Changing an antibody Fv against Diphthamide biosynthesis protein 3

The target, Diphthamide biosynthesis protein 3: MAVYHDEVEIEDFEYDEDTETYFYPCPCGDRFAITKEDLENGEEVATCPSCSLIVRVIYDKVSTGHIITTL

The starting Fv, with its heavy chain (HC) and light chain (LC) each numbered sequentially: VH: DVQLQESGPSLVKPSQTLSLTCSVTGDTISYGQWSWIRKFPGNRLEYMGYVGEYGSPSYNPSLKSRISITRDTSKNQYYLDLNSVTTEDTATYYCANNAVDYWGQGTLVTVSA VL: DIVLTQSPATLSVTPGNSVSLSCRASQSVKPFLHWYQQKSHESPRLLIKYVGFGLSGIPSRFRGRGRGTRFRLSINSVETEDFGMYFCQQNHSDPYTFGGGTKLEIK

A model of the two together, with the target as the first chain:
Amino acid sequence: MAVYHDEVEIEDFEYDEDTETYFYPCPCGDRFAITKEDLENGEEVATCPSCSLIVRVIYDKVSTGHIITTL
Amino acid sequence: DVQLQESGPSLVKPSQTLSLTCSVTGDTISYGQWSWIRKFPGNRLEYMGYVGEYGSPSYNPSLKSRISITRDTSKNQYYLDLNSVTTEDTATYYCANNAVDYWGQGTLVTVSA
Amino acid sequence: DIVLTQSPATLSVTPGNSVSLSCRASQSVKPFLHWYQQKSHESPRLLIKYVGFGLSGIPSRFRGRGRGTRFRLSINSVETEDFGMYFCQQNHSDPYTFGGGTKLEIK
């Protein structure tokens, strides 16, 4: 049911150290955003605050040894 | 080169409905968020709400059911209706699309008996 | 609703001096915190988007930073055209909200 505008590798996002946030350009003129904390919590969806578009973020959750590897 | 322009009455009596139009040129309102923002005497800004894709609105709860934001994509206009106004609704009203920092020049609406 | 508390309400400064304006959010909004300037008789203008991203054409003397719920707008070496109102704004959660504003005025 969710319709992603795109599926984007995390390496293609622009990382901002000050906010610890990954950004990717949105067609509406704003940006998709997902925080480092969200990624660490297993979030896969970057949202744009100015429209309804979403992107699926592709990254390797298992190799980081996170909460996702525990039941 | 996008322009937004507010139009409507500058004086409204208490208990009436305040109705404003935002005319947009240079871009389509069919997508994105198209907002109304007002600035009260004393320099306080309030985000009133927006109309988004498919005409779906989002409203500030402080305005409860008094507010309606609608659009007409064939005219490339969107509208503010604010019911049952009081003198506390006196403000400068702006239409805006903040994703790309587009603002109208603002229109002062005075609510006075 | 997310409350943005700006301080001070008024800041008097001699041109050439530097200032820092504060915005505190009632809950986490990072990175969706933005700064607007509004001069007399003008519409608001976006200065800083996403805490620290200066818009094209905005002088580099404007810098934003923040962590958690605490955000600051710094203006190094204030110029006479900088006087006016400054608002922080969040679009993390509906309804979007503005801070109460800081008036920057000449001392």

Every structure and binding effect described here was computed, and none was measured.

Step 1. The first changes were HC valine 100 to threonine, LC proline 31 to leucine and LC lysine 49 to histidine. Val100 had rested on the target's Gly29, Pro31 on its Thr19, Thr21 and Phe23, and Lys49 had formed a salt bridge with its Asp30. Computed binding went down, and the starting design remained the incumbent. The variant could not be placed reliably. Histidine, shorter than lysine and mostly neutral, was probably a poor partner for Asp30, though any of the changes could have been responsible.

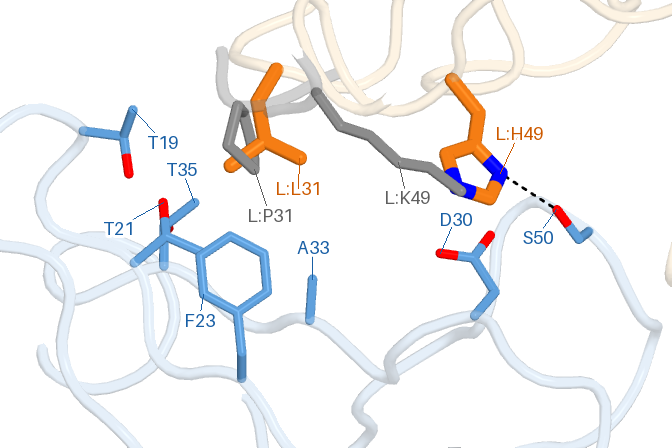
LC proline 31 to leucine and lysine 49 to histidine near target Thr19, Thr21, Phe23 and Asp30, with old side chains gray, new ones orange and the target blue. Only one of the repeated predictions is pictured each time, with dashes for its possible hydrogen bonds; the description keeps to bonds found in a majority of the models.

Step 2. HC glycine 32 to asparagine came with LC lysine 30 to serine and LC tyrosine 96 to proline. Gly32 had grazed the target's Ser50, Lys30 had lain against Thr19, and Tyr96 had hydrogen-bonded to the backbone of Pro49. The result was a predicted loss, again with an uncertain placement. Serine lacks lysine's reach and proline cannot donate a hydrogen bond, so the design may have been loosened in several places.

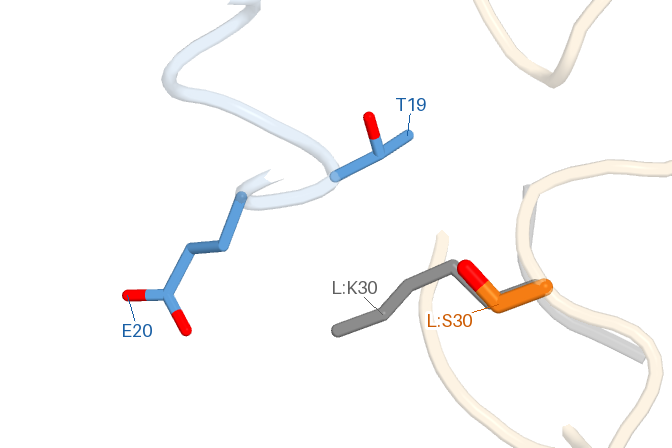
LC lysine 30 to serine beside target Thr19 and Glu20.

Step 3. Next came HC glutamine 33 to arginine and LC tyrosine 96 to arginine. Both old residues had hydrogen-bonded to the target's Pro49 backbone, and Gln33 had also leaned on Ser50. Computed binding rose sharply, making this the incumbent. Both arginines kept the bond to Pro49, Arg33 extended its contact to Cys51, and HC Glu53 gained a hydrogen bond to the target's Ser52 backbone. Long, positive hydrogen-bond donors plausibly suited this loop on an acidic target, but the credit could not be divided between them.

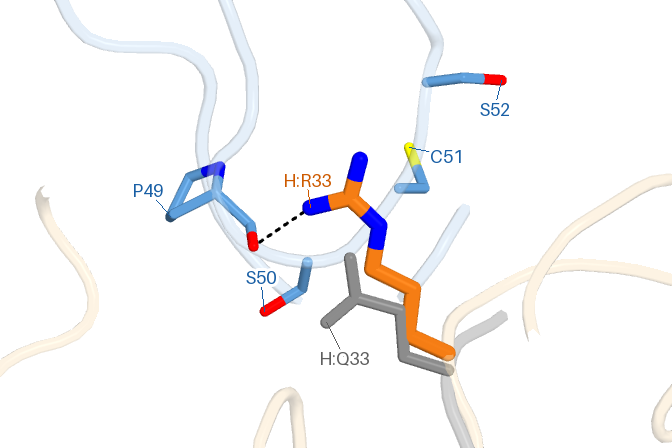
HC glutamine 33 to arginine beside the target loop from Pro49 to Ser52.

Step 4. LC tyrosine 50 to phenylalanine removed just a hydroxyl. In CDR-L2, the tyrosine had lain against the target's Phe23 and Arg31 while hydrogen-bonding to Asp30. This brought a predicted loss. Phe50 kept the packing and added Ala33 and Pro49, and LC Pro31 reached Thr35, but the Asp30 bond was gone. So were the bonds from HC Arg33 to Pro49 and HC Glu53 to Ser52, and HC Val100's contact with Gly29. The hydroxyl apparently helped position the whole Fv.

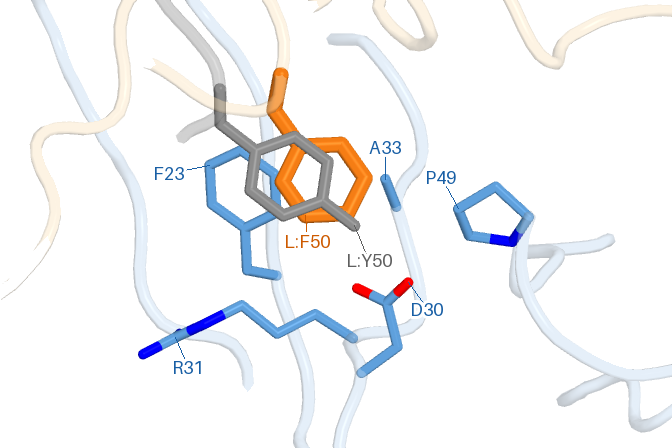
LC tyrosine 50 to phenylalanine among target Phe23, Asp30, Arg31, Ala33 and Pro49.

Step 5. HC glutamate 53 to tyrosine was combined with HC alanine 99 to glycine and LC arginine 96 to tyrosine. Glu53 had bonded to the target's Ser52 backbone, Ala99 had brushed Cys28 through Asp30 and Ser50, and Arg96 had bonded to Pro49. Computed binding fell. Tyr96 kept that last bond, Gly99 made only faint contact, and Tyr53 settled against the target's Ser52 and Leu53. HC Tyr31 also reached Leu53, and HC Val100 reached Cys28 and Asp30. The added packing perhaps failed to repay the lost Ser52 bond.

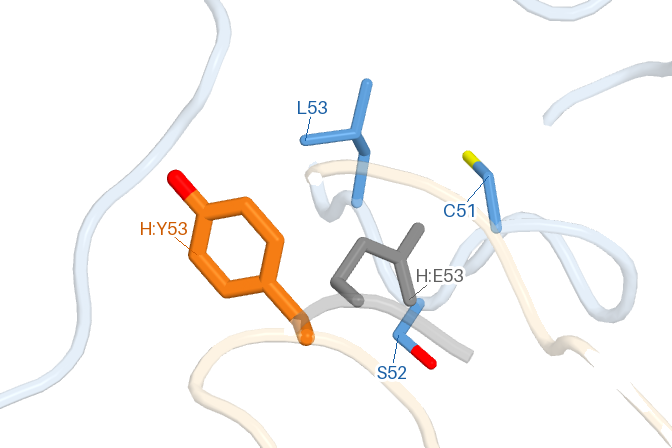
HC glutamate 53 to tyrosine near target Cys51, Ser52 and Leu53.

Step 6. HC alanine 99 to histidine was tried alone, at the CDR-H3 position that only skimmed the target's Cys28, Gly29, Asp30 and Ser50. A predicted gain followed, and the variant became the incumbent. His99 lay against Cys28 and Gly29 and hydrogen-bonded to the Cys28 backbone. The backbone of HC Asn98 gained a bond to Ser50, although HC Val100 left Gly29. The polar ring seemed to fill space that alanine had left unused.

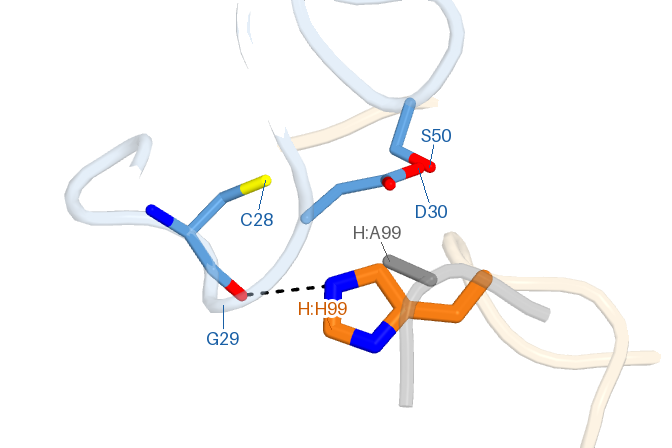
HC alanine 99 to histidine beside target Cys28, Gly29, Asp30 and Ser50.

Step 7. The changes were HC arginine 33 to tyrosine, LC tyrosine 50 to leucine and LC asparagine 91 to phenylalanine. Arg33 had bonded to the target's Pro49 and, backbone to backbone, to Ser50, while touching Cys51. Tyr50 had held Phe23, Asp30 and Arg31, and Asn91 had rested on Pro49. Computed binding dropped steeply, and no dependable complex emerged. Leucine could not supply the hydroxyl that mattered in step 4, and the new rings may have crowded Pro49.

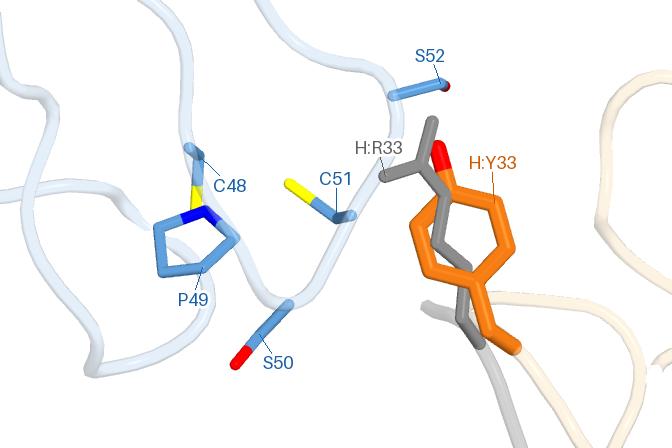
HC arginine 33 to tyrosine beside target Cys48 through Ser52.

Step 8. HC glycine 32 to lysine put a long side chain where CDR-H1 had lightly touched the target's Ser50 and Cys51. The predicted loss was large. Lys32 found no lasting partner, and neighboring Arg33 lost its hydrogen bonds to Pro49 and Ser50, while LC Tyr50 gained contact with Pro49. Replacing flexible glycine may have shifted the loop, a cost that nothing in this variant offset.

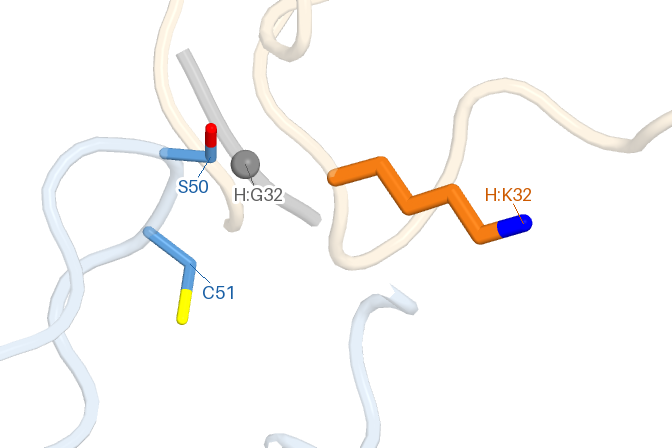
HC glycine 32 to lysine near target Ser50 and Cys51.

Step 9. LC lysine 49 to tryptophan was paired with LC phenylalanine 53 to leucine. Lys49, a framework residue, had made the salt bridge to the target's Asp30, and Phe53 had lain against Arg31. Down went computed binding, by a wide margin, and the Fv's position became uncertain. As in step 1, losing the charge opposite Asp30 was a likely cause, though it was never tested alone.

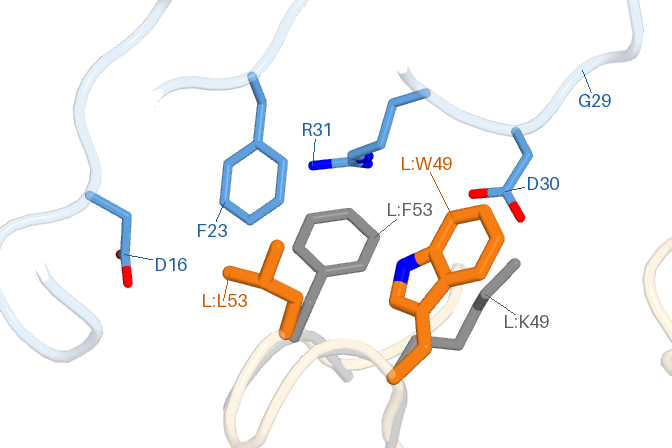
LC lysine 49 to tryptophan and phenylalanine 53 to leucine near target Asp16, Phe23, Asp30 and Arg31.

Step 10. HC glycine 32 to serine accompanied LC tyrosine 50 to tryptophan. Gly32 had grazed the target's Ser50 and Cys51, and Tyr50 had touched Phe23 and Arg31 and bonded to Asp30. Together they gave a large predicted loss. Trp50 still bonded to Asp30 and touched Arg31 but left Phe23. Ser32 made no stable contact, and HC Arg33 lost its backbone bond to Ser50. Either the displaced ring or a disturbed CDR-H1 could have been the reason.

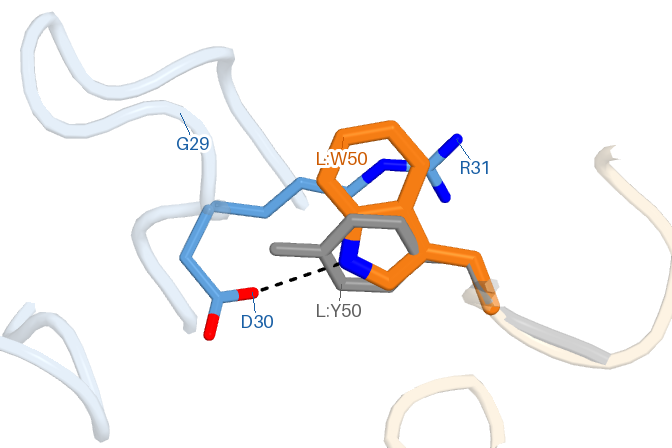
LC tyrosine 50 to tryptophan near target Gly29, Asp30 and Arg31, with the old binder superimposed on the new pose.

Step 11. LC proline 31 to serine and LC arginine 96 to tryptophan were made together. Pro31 had sat against the target's Thr19, Thr21 and Phe23, and Arg96 had bonded to Pro49. Computed binding went far down, with no trustworthy placement. Serine would have offered less nonpolar surface than proline, and tryptophan may have been too bulky beside Pro49.

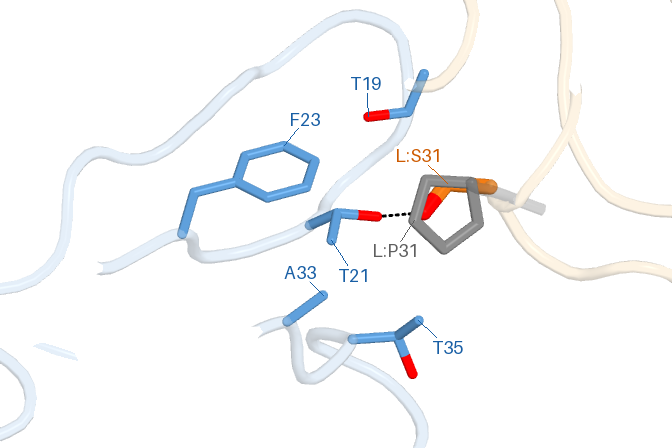
LC proline 31 to serine among target Thr19, Thr21, Phe23, Ala33 and Thr35.

Step 12. HC arginine 33 to serine shortened the residue that had bonded to the target's Pro49 and Ser50 and lain along Ser50 and Cys51. This change alone caused a large predicted loss and left the complex poorly defined. Serine could still donate a hydrogen bond, but probably lacked the length to cover the loop.

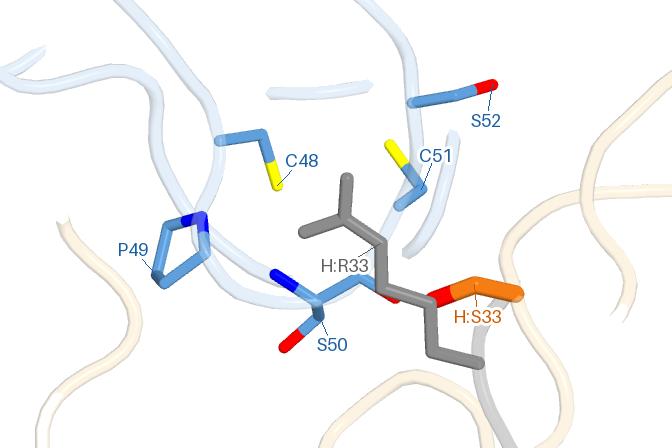
HC arginine 33 to serine beside target Cys48 through Ser52.

Step 13. LC proline 31 to histidine altered the CDR-L1 contact with the target's Thr19, Thr21 and Phe23. Computed binding fell heavily, and the Fv could not be located with confidence. Because leucine and serine had also appeared in losing variants, proline's compact ring and backbone rigidity probably suited this patch.

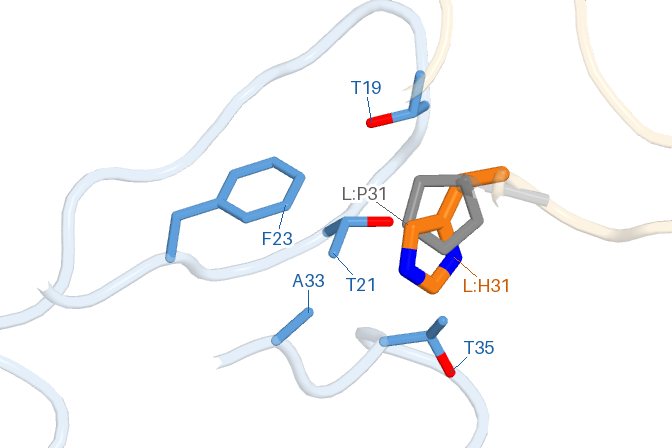
LC proline 31 to histidine among target Thr19, Thr21, Phe23, Ala33 and Thr35.

Step 14. HC arginine 33 to proline returned to the residue that had gripped the target from Pro49 to Cys51. The outcome was a large predicted loss, without a reliable structure. Proline has neither arginine's reach nor a backbone NH, so it was probably unable to maintain that grip.

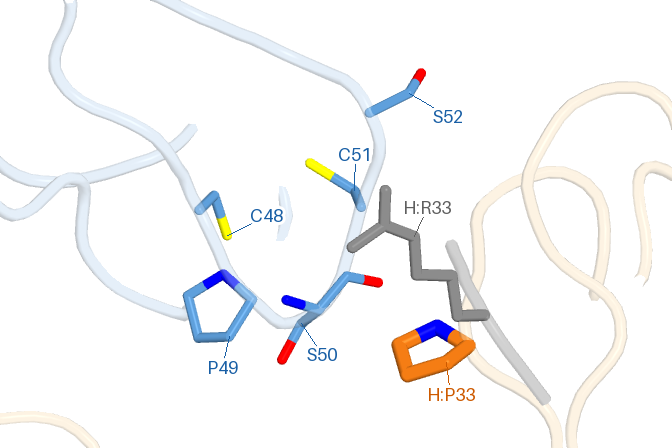
HC arginine 33 to proline near target Cys48 through Ser52, with the variant superimposed on the earlier design's pose.

Step 15. HC glutamate 53 to tyrosine was now combined with LC phenylalanine 53 to glutamine. Glu53 had hydrogen-bonded to the backbone and side chain of the target's Ser52, and Phe53 had rested on Arg31. Computed binding declined sharply, and the placement was doubtful. Removing a carboxylate acceptor from one chain and an aromatic face from the other may have loosened both sides of the interface.

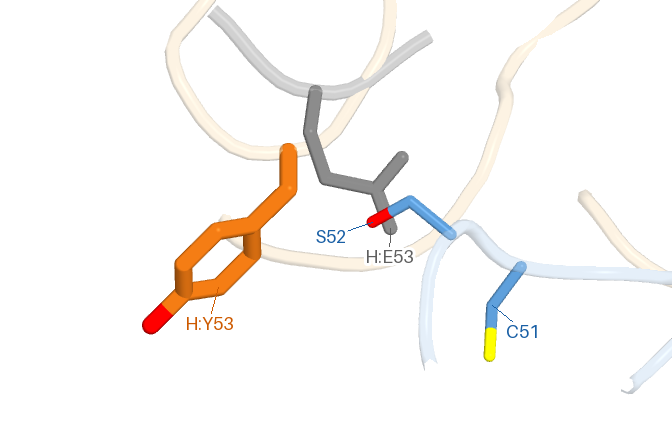
HC glutamate 53 to tyrosine near target Cys51 and Ser52.

Step 16. HC glutamate 53 to glycine joined LC tyrosine 50 to tryptophan and LC arginine 96 to lysine. The old residues had hydrogen-bonded to the target's Ser52, Asp30 and Pro49, respectively, with Tyr50 also touching Phe23 and Arg31. A large predicted loss resulted, and no convincing complex formed. Glycine had no side chain to offer Ser52, and tryptophan may again have missed Phe23, but the causes could not be separated.

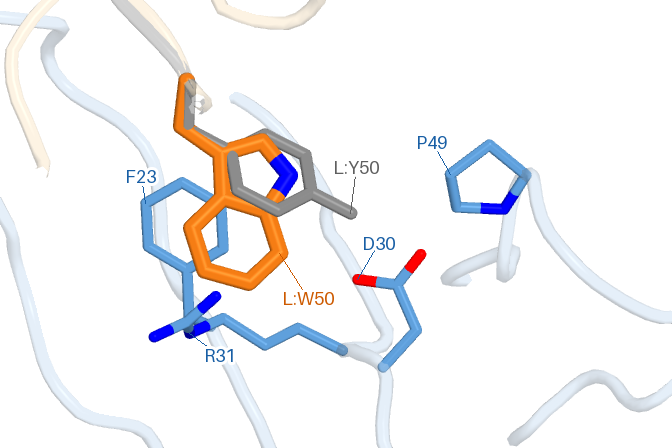
LC tyrosine 50 to tryptophan near target Phe23, Asp30, Arg31 and Pro49, with the variant superimposed on the earlier design's pose.

Step 17. HC glycine 32 to lysine came with LC glycine 52 to histidine and LC arginine 96 to methionine. Gly32 had brushed the target's Ser50 and Cys51, Gly52 had made no consistent contact, and Arg96 had bonded to Pro49. Computed binding went up, and all three changes entered the incumbent. His52 lay against the target's Asp16 and Asp18 and hydrogen-bonded to Asp16. Neither Lys32 nor Met96 held the target, and HC Arg33 lost its hydrogen bonds as in step 8. The new hold on the acidic patch may have outweighed those losses, although no variant isolated it.

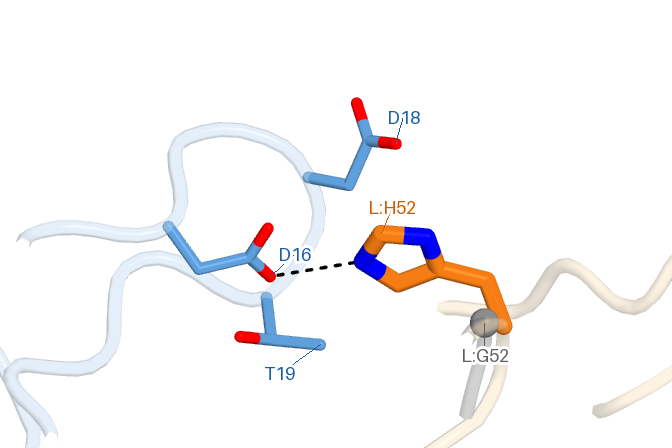
LC glycine 52 to histidine beside target Asp16, Asp18 and Thr19.

Step 18. The changes were HC asparagine 98 to methionine, HC histidine 99 to glycine and LC histidine 52 to serine. Asn98 had skimmed the target's Cys28 and Ser50, His99 had held Cys28 and Gly29, and His52 had held Asp16 and Asp18. Computed binding went down a long way. Met98 had no steady partner, Gly99 only grazed Asp30 and Ser50, and Ser52 of the LC scarcely reached the aspartates. LC Tyr50 gained contact with Pro49, which probably could not replace the histidines' packing and hydrogen bonds.

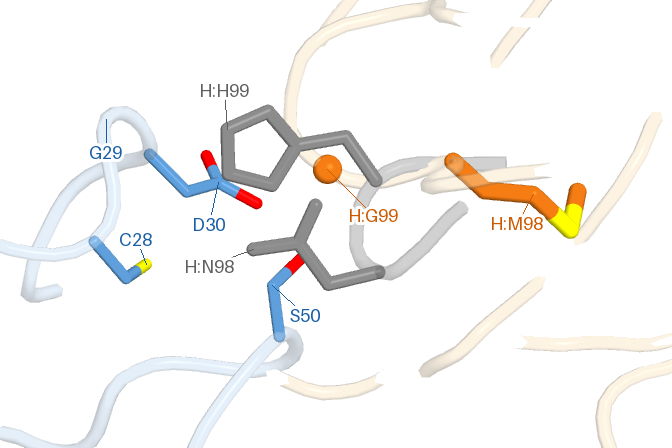
HC histidine 99 to glycine and asparagine 98 to methionine near target Cys28, Gly29, Asp30 and Ser50.

The best design was that of step 17, with a confidently modelled interface and a large predicted gain over the start. It carried HC Lys32, Arg33 and His99 and LC His52 and Met96.

Its sequence: VH: DVQLQESGPSLVKPSQTLSLTCSVTGDTISYKRWSWIRKFPGNRLEYMGYVGEYGSPSYNPSLKSRISITRDTSKNQYYLDLNSVTTEDTATYYCANNHVDYWGQGTLVTVSA VL: DIVLTQSPATLSVTPGNSVSLSCRASQSVKPFLHWYQQKSHESPRLLIKYVHFGLSGIPSRFRGRGRGTRFRLSINSVETEDFGMYFCQQNHSDPMTFGGGTKLEIK

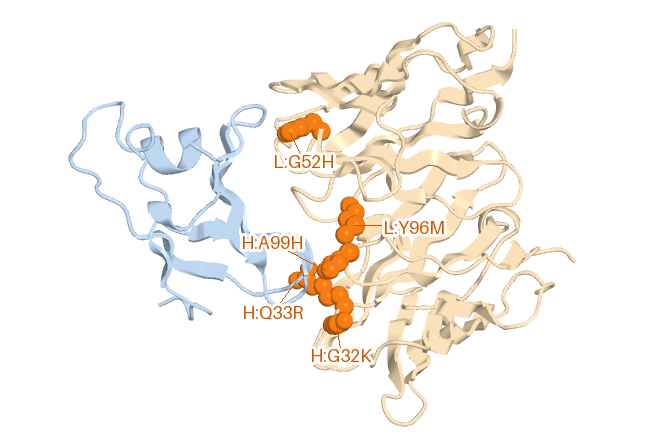
The whole final complex, with the target pale blue, the binder pale orange and side chains that differ from the start as orange spheres.

On the heavy chain, the predictions favored a long, positive arginine at 33 along the target's Ser50 and Cys51, a glutamate at 53 bonding to Ser52, and a histidine at 99 against Cys28 and Gly29. On the light chain, they favored a compact proline at 31 against the target's Thr19, Thr21 and Phe23, and a tyrosine at 50, whose ring met Phe23 and Arg31 while its hydroxyl bonded to Asp30. Support for LC Lys49 opposite Asp30, LC His52 at Asp16 and Asp18, and an aromatic LC Phe53 came only from combined changes. LC 96 could do without its bond to Pro49, at least in the final combination.

The predictions argued against shortening HC Arg33, replacing LC Pro31, removing the hydroxyl of LC Tyr50, or enlarging HC Gly32 without a compensating change. Overall, they favored side chains that both packed against this target and hydrogen-bonded to its aspartates or loop backbone, and disfavored trading those bonds for packing alone.